Designing a nanobody against a MerR-type helix-turn-helix protein from Bacilli

Target sequence: MNIKKVSELSGVSADTIRYYEKIGLIPPVKRNKNGVREFDDDDLKWITFTRQMRNAGLSIDGLSHYLALFEEGRGTVPERKQLLAEQIAVLREKISDMTEAVERLEYKLEHYDEHVLPAEERLRQRKANLVNQTL

Starting nanobody: QVQLVESGGGLVRPGGSLRLSCAASGSISSQDIMGWYRQAPGKQRELVARISGGGVTDYADSVKGRFTISRDNAKNAVYLQMNSLKPEDTAVYYCNAQLFIIFLDEYWGQGTQVTVSS

Here is the predicted structure of the unmutated complex.
């Protein structure tokens, strides 16, 4: 596959794919006899994995560490598993926070005029009172 | 866990048509890539067609213009319309899914036989 096809399939821009290769976030891509990048199925899997882990909030350093461990071979499987487990814990915490945010917004939408608006007005009055208090 | 179940294989005359279906059970994201591979006797498994959740397609040169892949994300299903079938298309056709959270691991169906002969 050329870079245009792999970009379309993965949803990662060609410039981003080149950047990821340059900084070691994906493995080096083979070049054909004309010096043009020639992507295989494993390259597509790597690009897709990298995009998804970046979207999940895994840092560039974390992904670079994962790739370096992978290239060292099977002896690093425990460390690679630990990196993924740590990111899973981070994502689970974010999911909990987002679930709470959705529930709060649903409540505000459903009860805006009868409950939320009066609470907002009390908050504005409290802030005005706090500004006047110097104790 | 994901399970892939293929259907629609069979015996067909040269020039005929078949439609393969693959239903996924379990968690499949609209970001996952699904596709069809085939293996003829004595040959290695080869890509036939694949499709992203966004509808981007990729075809083997040998099937371009004759085969069409499509996807229904709501049903977690992928389809392969095979037209103008040739004896060279005779193979076991495997459904494949590449999950975004399972690096280097792929899910494969058990395969469905397609036989093109007179």
């Amino acid at each position: 596959m050329n870079i245009k096809k792999v970009s379309e399939l993965s949803g990662v821009s060609a410039d981003t794919i080149r950047y990821y290769e340059k900084i070691g976030l994906i493995p080096p891509v083979k070049r054909n006899k004309n010096g043009v990048r020639e992507f295989d199925d494993d390259d597509l899997k790597w690009i897709t994995f990298t995009r998804q882990m970046r979207n999940a909030g895994l840092s560039i350093d974390g992904l670079s560490h994962y790739l370096a461990l992978f290239e060292e071979g099977r002896g690093t499987v425990p460390e690679r598993k630990q990196l993924l487990a740590e990111q899973i814990a981070v994502l689970r915490e974010k999911i909990s926070d987002m679930t709470e945010a959705v529930e709060r917004l649903e409540y505000k939408l459903e009860h805006y005029d009868e409950h939320v608006l009066p609470a907002e007005e009390r908050l504005r009055q409290r802030k005005a009172n706090l500004v006047n208090q110097t104790l | 866990q994901v399970q892939l179940v293929e259907s629609g294989g069979g015996l067909v005359r040269p020039g005929g048509s078949l439609r393969l279906s693959c239903a996924a059970s379990g968690s499949i994201s609209s970001q996952d890539i699904m596709g069809w591979y085939r293996q003829a006797p004595g040959k290695q498994r080869e890509l036939v067609a694949r499709i992203s959740g966004g509808g981007v397609t990729d075809y083997a040169d040998s099937v371009k213009g004759r085969f069409t892949i499509s996807r229904d994300n709501a049903k977690n299903a992928v389809y392969l319309q095979m037209n103008s079938l040739k004896p060279e298309d005779t193979a076991v056709y495997y459904c494949n899914a590449q999950l975004f959270i399972i690096f280097l691991d792929e899910y494969w169906g058990q395969g469905t036989q397609v036989t093109v002969s007179s």

The site is mostly helical. At the start, the binder's CDR2 meets target Lys5, Glu8, Leu9 and Asp41, its CDR1 touches Leu44, and its CDR3 lies against Lys45, Trp46, Phe49 and Gln52. Numbering is sequential along each chain, without an antibody scheme. Every structure here, and every gain, loss or tie, is a computational estimate rather than a measurement. Each round makes changes to the best design so far, called the parent.

1. Would one expect L104G, in CDR3, to bind less well than the parent? No, comparable binding is predicted. Leu104 only grazes target Lys45, so there seems little to lose. Glycine makes no lasting contact, binder Glu106 stops packing against Lys45, and the parent stays.

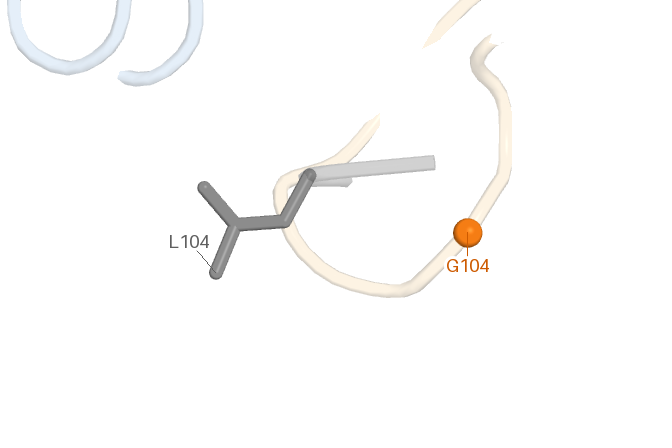
L104G with the old binder laid onto the new pose, the old side chain gray and the new orange, and no target residue (blue in other close-ups) near enough to draw. The close-ups each come from a single predicted structure, whose polar contacts are dashed; only those that persist from model to model count as bonds in the text.

2. V56P with D58E, in CDR2, would impair recognition: true? True, as predicted, and no reliable pose emerges. Val56 and Asp58 lie against target Leu9, also touching Glu8 and Lys5 respectively. Proline may distort the backbone here, but the changes cannot be judged separately.

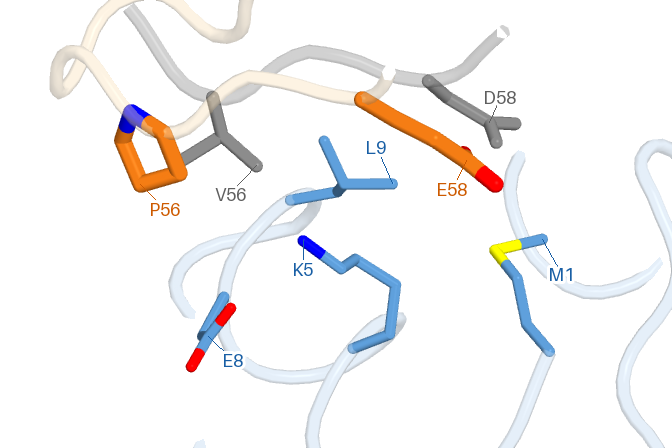
V56P and D58E with target Met1, Lys5, Glu8 and Leu9.

3. Do S52T, I101R and L104G together raise binding? They don't; predicted binding is flat, and none is kept. Thr52 packs against target Leu9, which serine only brushes, while positions 101 and 104 stay peripheral. Binder Gln31 and Phe100 gain contacts as Ile33 and Gln98 lose theirs, perhaps an even trade.

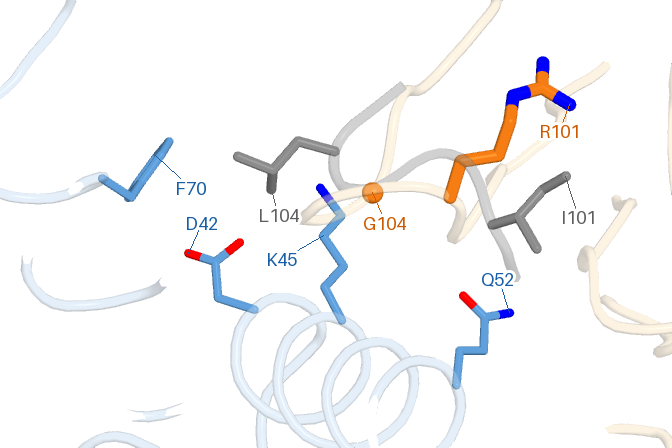
I101R and L104G with target Asp42, Lys45, Gln52 and Phe70.

4. Does R50M, in CDR2, compromise binding? Yes, predicted binding falls, and the pose becomes uncertain. Arg50 forms a salt bridge with target Asp41. Uncharged methionine cannot, and apparently offers too little in exchange.

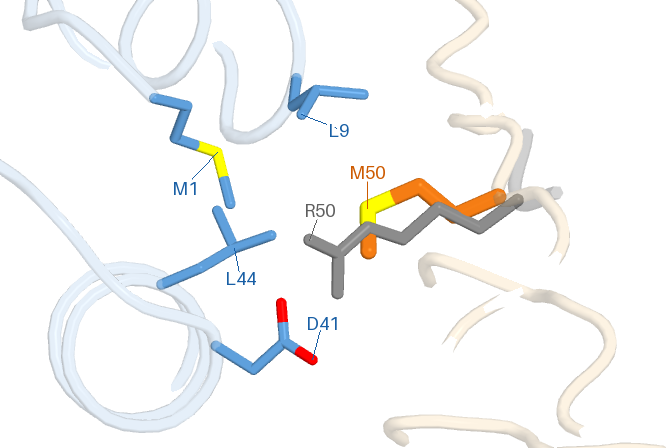
R50M with target Met1, Leu9, Asp41 and Leu44.

5. Would one anticipate weaker binding from I102G, in CDR3? No, about the same is predicted, so the parent stands. Ile102 has no stable contact to give up, and glycine just brushes target Phe49. Binder Asp32 gains packing with target Thr48 and a salt bridge to Arg51, without evident benefit.

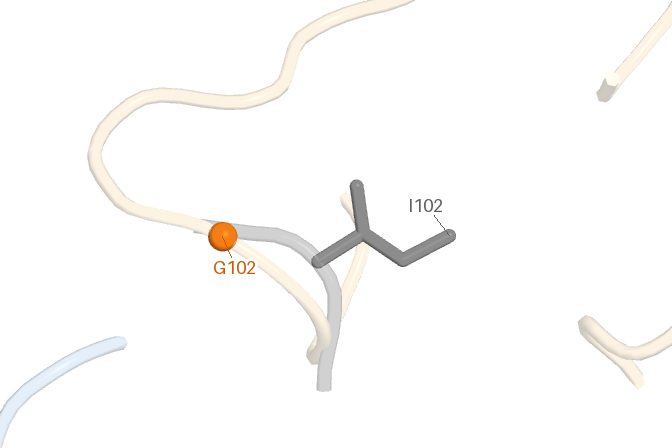
I102G, with no target residue near enough to draw.

6. Is it true that D58K, Q98W and F103V together impair recognition? It is, by prediction, and the pose is unresolved. Lysine puts a positive charge where Asp58 meets target Lys5, tryptophan adds bulk where Gln98 meets Lys45, and valine removes the ring that rests on Trp46 and Phe49. Any of these could be responsible.

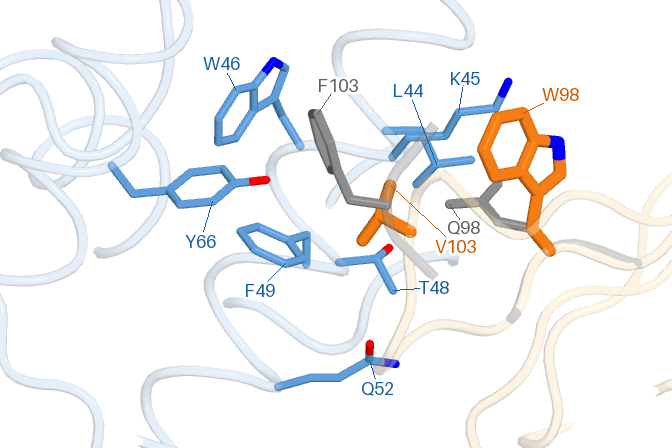
Q98W and F103V laid onto the parent's pose, with target residues including Lys45, Trp46 and Phe49.

7. Do I33V, S52H and L104R raise binding? They don't; they are predicted to lower it, leaving no dependable pose. Valine shortens the side chain touching target Leu44, histidine may crowd Leu9, and arginine brings a like charge near Lys45. No single cause is isolated.

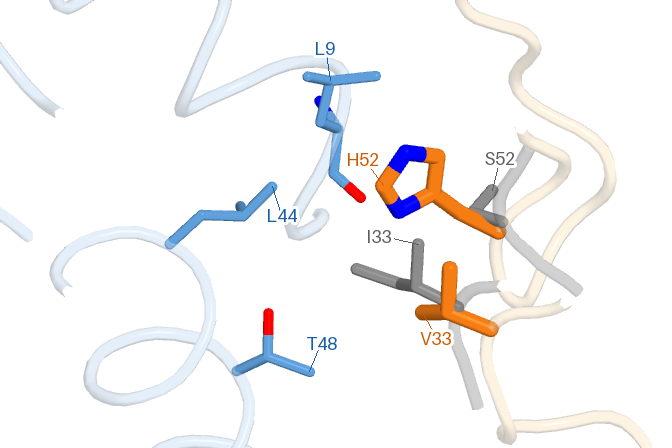
I33V and S52H with target Leu9, Leu44 and Thr48.

8. Does R50Y with D58Y compromise binding? No, predicted binding is intact, though the parent stays. The salt bridge to target Asp41 goes, but Tyr50 packs against Leu9 and Leu44, and Tyr58 adds Met1 to its contacts with Lys5 and Leu9. Broader packing may repay the lost charge pair, as methionine alone apparently cannot.

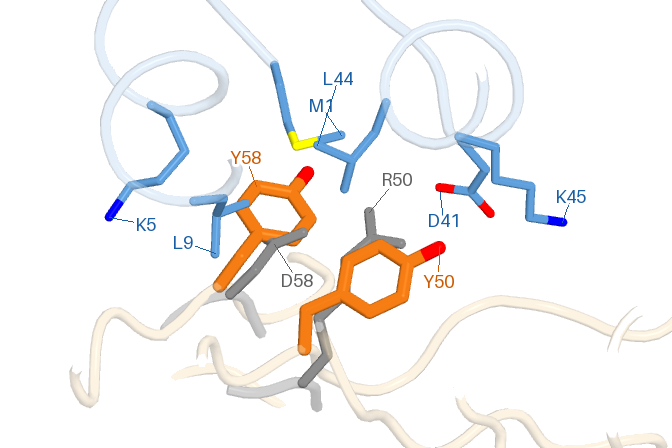
R50Y and D58Y with target residues including Met1, Lys5, Leu9, Asp41 and Leu44.

9. Would one expect Q31E, Q98M and L104G to bind less well than the parent? No, far better binding is predicted, and this becomes the parent. In CDR1, Gln31 has no lasting contact, whereas Glu31 forms a salt bridge with target Arg51 and a hydrogen bond to Gln52. Met98 packs against target Asp41 as well as Lys45, and Gly104's backbone hydrogen-bonds to Lys45. Binder Phe100 settles onto target Leu44, Lys45 and Thr48, while Asp58 leaves Leu9. Since L104G alone is neutral, the gain probably needs one or both other changes.

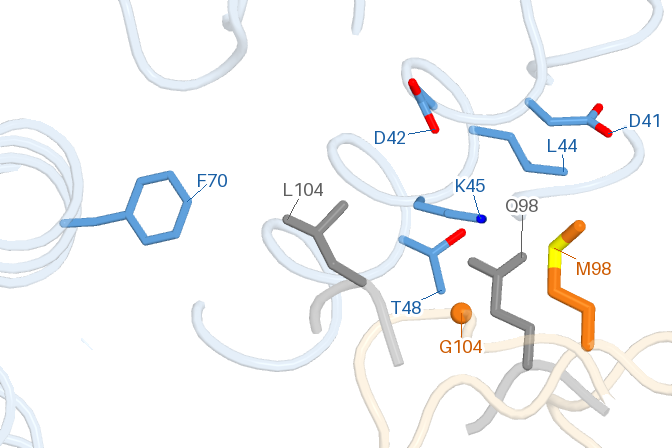
Q98M and L104G with target residues including Asp41, Leu44, Lys45 and Thr48.

10. T57Y with F100D would impair recognition: true? True, and severely, in the prediction; no trustworthy pose remains. Thr57 hydrogen-bonds to target Lys5 through its backbone, which tyrosine could in principle retain. Aspartate replaces the ring on Leu44, Lys45 and Thr48 with a small charged group, making it the likelier culprit, though it is not tested alone.

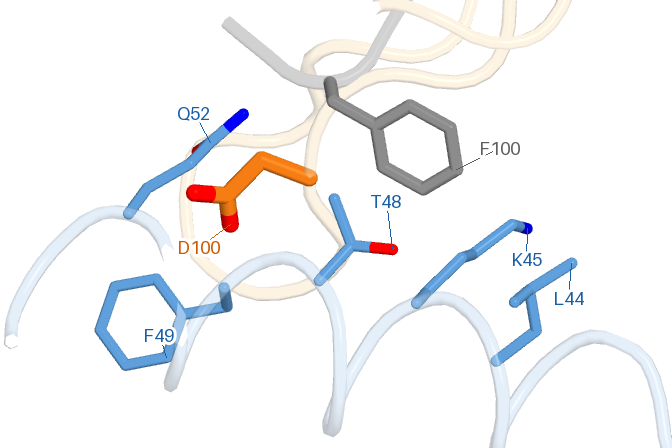
F100D with target Leu44, Lys45, Thr48, Phe49 and Gln52.

11. Does F100Y raise binding? It doesn't; predicted binding drops. The ring leaves target Leu44, Lys45 and Thr48 for Gln52, suggesting that the hydroxyl fits poorly in the old spot. Binder Glu31 and Gly104 lose their hydrogen bonds and Met98 loses target Asp41, which new CDR2 packing against Leu9 evidently does not offset.

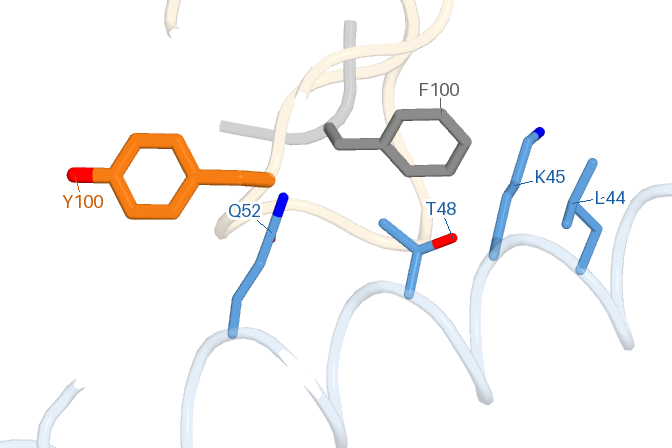
F100Y with target Leu44, Lys45, Thr48 and Gln52.

12. Does F100N compromise binding? Yes, predicted binding is far weaker, and the pose is uncertain. Small, polar asparagine probably cannot cover the nonpolar parts of target Leu44, Lys45 and Thr48 as phenylalanine does.

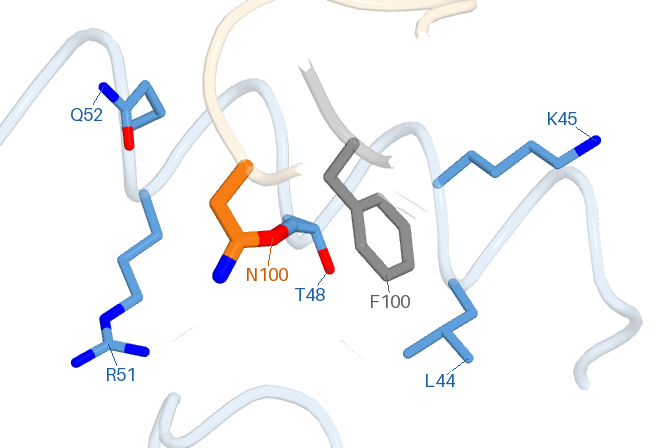
F100N with target Leu44, Lys45, Thr48, Arg51 and Gln52.

13. Would one anticipate weaker binding from E106W, in CDR3? Yes, much weaker binding is predicted, with no settled pose. Glu106 sits near the like charge of target Asp41 but forms a salt bridge with Lys45. Losing that bridge and adding bulk seem to cost more than relieving the repulsion saves.

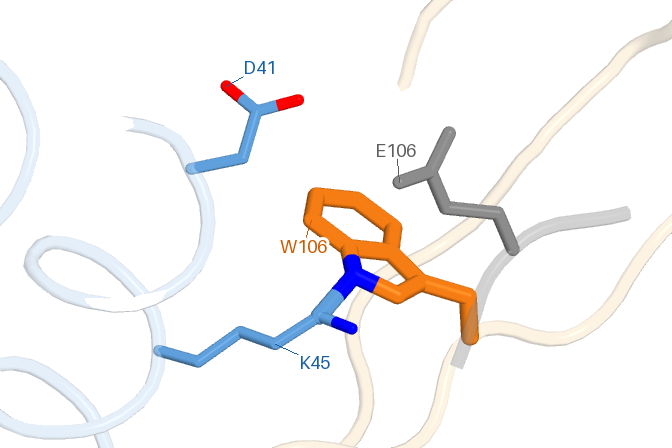
E106W with target Asp41 and Lys45.

14. Is it true that F100L, G104L and E106D impair recognition? It is, according to the prediction. Leu100 keeps only target Thr48 from the ring's contacts, and Leu104 loses the backbone hydrogen bond to Lys45. Asp106 retains the salt bridge and binder Met98 gains target Leu44, so the first two changes look more suspect.

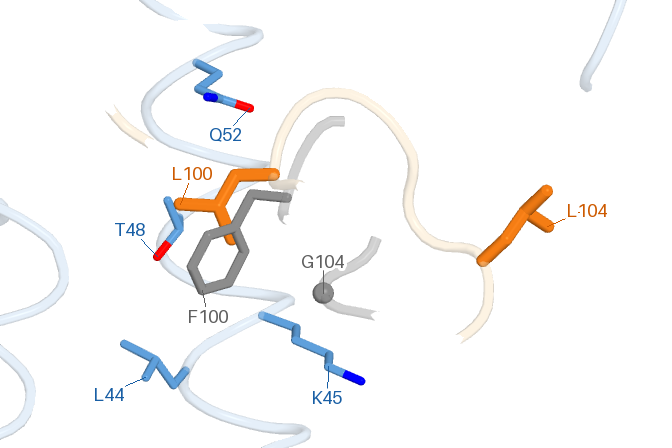
F100L and G104L with target Leu44, Lys45, Thr48 and Gln52.

15. Does S52T, in CDR2, raise binding? It does, in the prediction, and is carried forward. Ser52 has no lasting contact in this parent, whereas threonine packs against target Leu9, presumably through its extra methyl group. The same change is part of the tie in round 3, so context may matter.

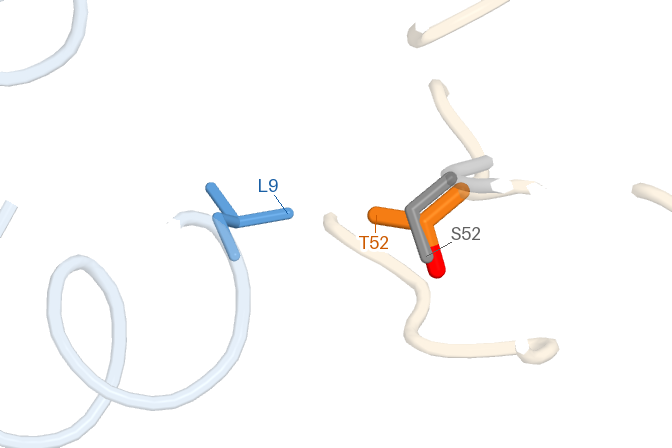
S52T with target Leu9.

16. Does I101R with I102G, in CDR3, compromise binding? It doesn't; it is predicted to strengthen it, and both changes are kept. Neither isoleucine holds a stable contact, nor does Arg101, and Gly102 only skims target Gln52. The contacts do not explain this gain, and each change appears earlier in a tie.

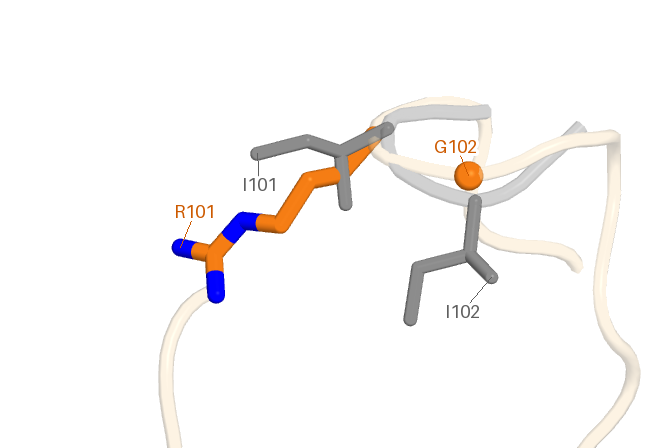
I101R and I102G, with no target residue near enough to draw.

17. Would one expect F100L alone to bind less well than the parent? Yes, weaker binding is predicted. Like Phe100 in this parent, leucine packs against target Lys45 and Thr48 and hydrogen-bonds to Gln52 through its backbone. However, binder Asp58 loses target Leu9 and Phe103 loses Lys45, so the larger ring may help seat the wider interface.

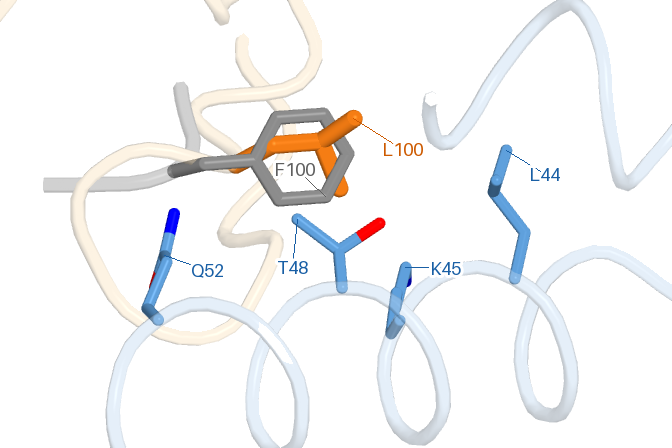
F100L with target Leu44, Lys45, Thr48 and Gln52.

The best design comes from round 16 and carries Q31E, S52T, Q98M, I101R, I102G and L104G. It is predicted to bind far better than the start, with a confidently modelled interface.

Final nanobody: QVQLVESGGGLVRPGGSLRLSCAASGSISSEDIMGWYRQAPGKQRELVARITGGGVTDYADSVKGRFTISRDNAKNAVYLQMNSLKPEDTAVYYCNAMLFRGFGDEYWGQGTQVTVSS

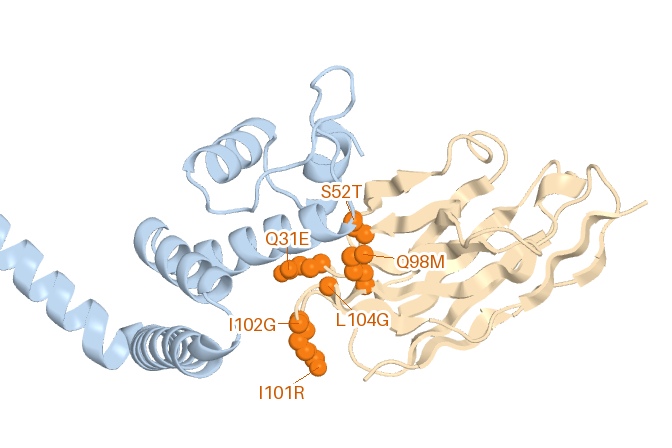
The final complex, with the target pale blue, the binder pale orange and the side chains that differ from the start as orange spheres.

What does this target want from a binder? The predictions favor a CDR3 gathered around target Lys45: phenylalanine at binder position 100 reaching Thr48, Phe103 resting on Trp46 and Phe49, Met98 alongside Asp41, Gly104 offering its backbone, and an acidic side chain at 106. In CDR1, they favor Glu31 facing target Arg51 and Gln52, though its contribution is not separated from Met98's.

In CDR2, they favor Thr52, Val56 and Asp58 around target Leu9, with Thr57's backbone meeting Lys5. Binder Arg50 pairs with target Asp41, although tyrosines at both 50 and 58 are predicted to serve about as well. Arg101 and Gly102 are favored together, without a clear contact role.

The predictions argue against replacing binder Phe100, especially with a small polar residue, against tryptophan at 106, and against giving up Arg50's salt bridge without compensating packing.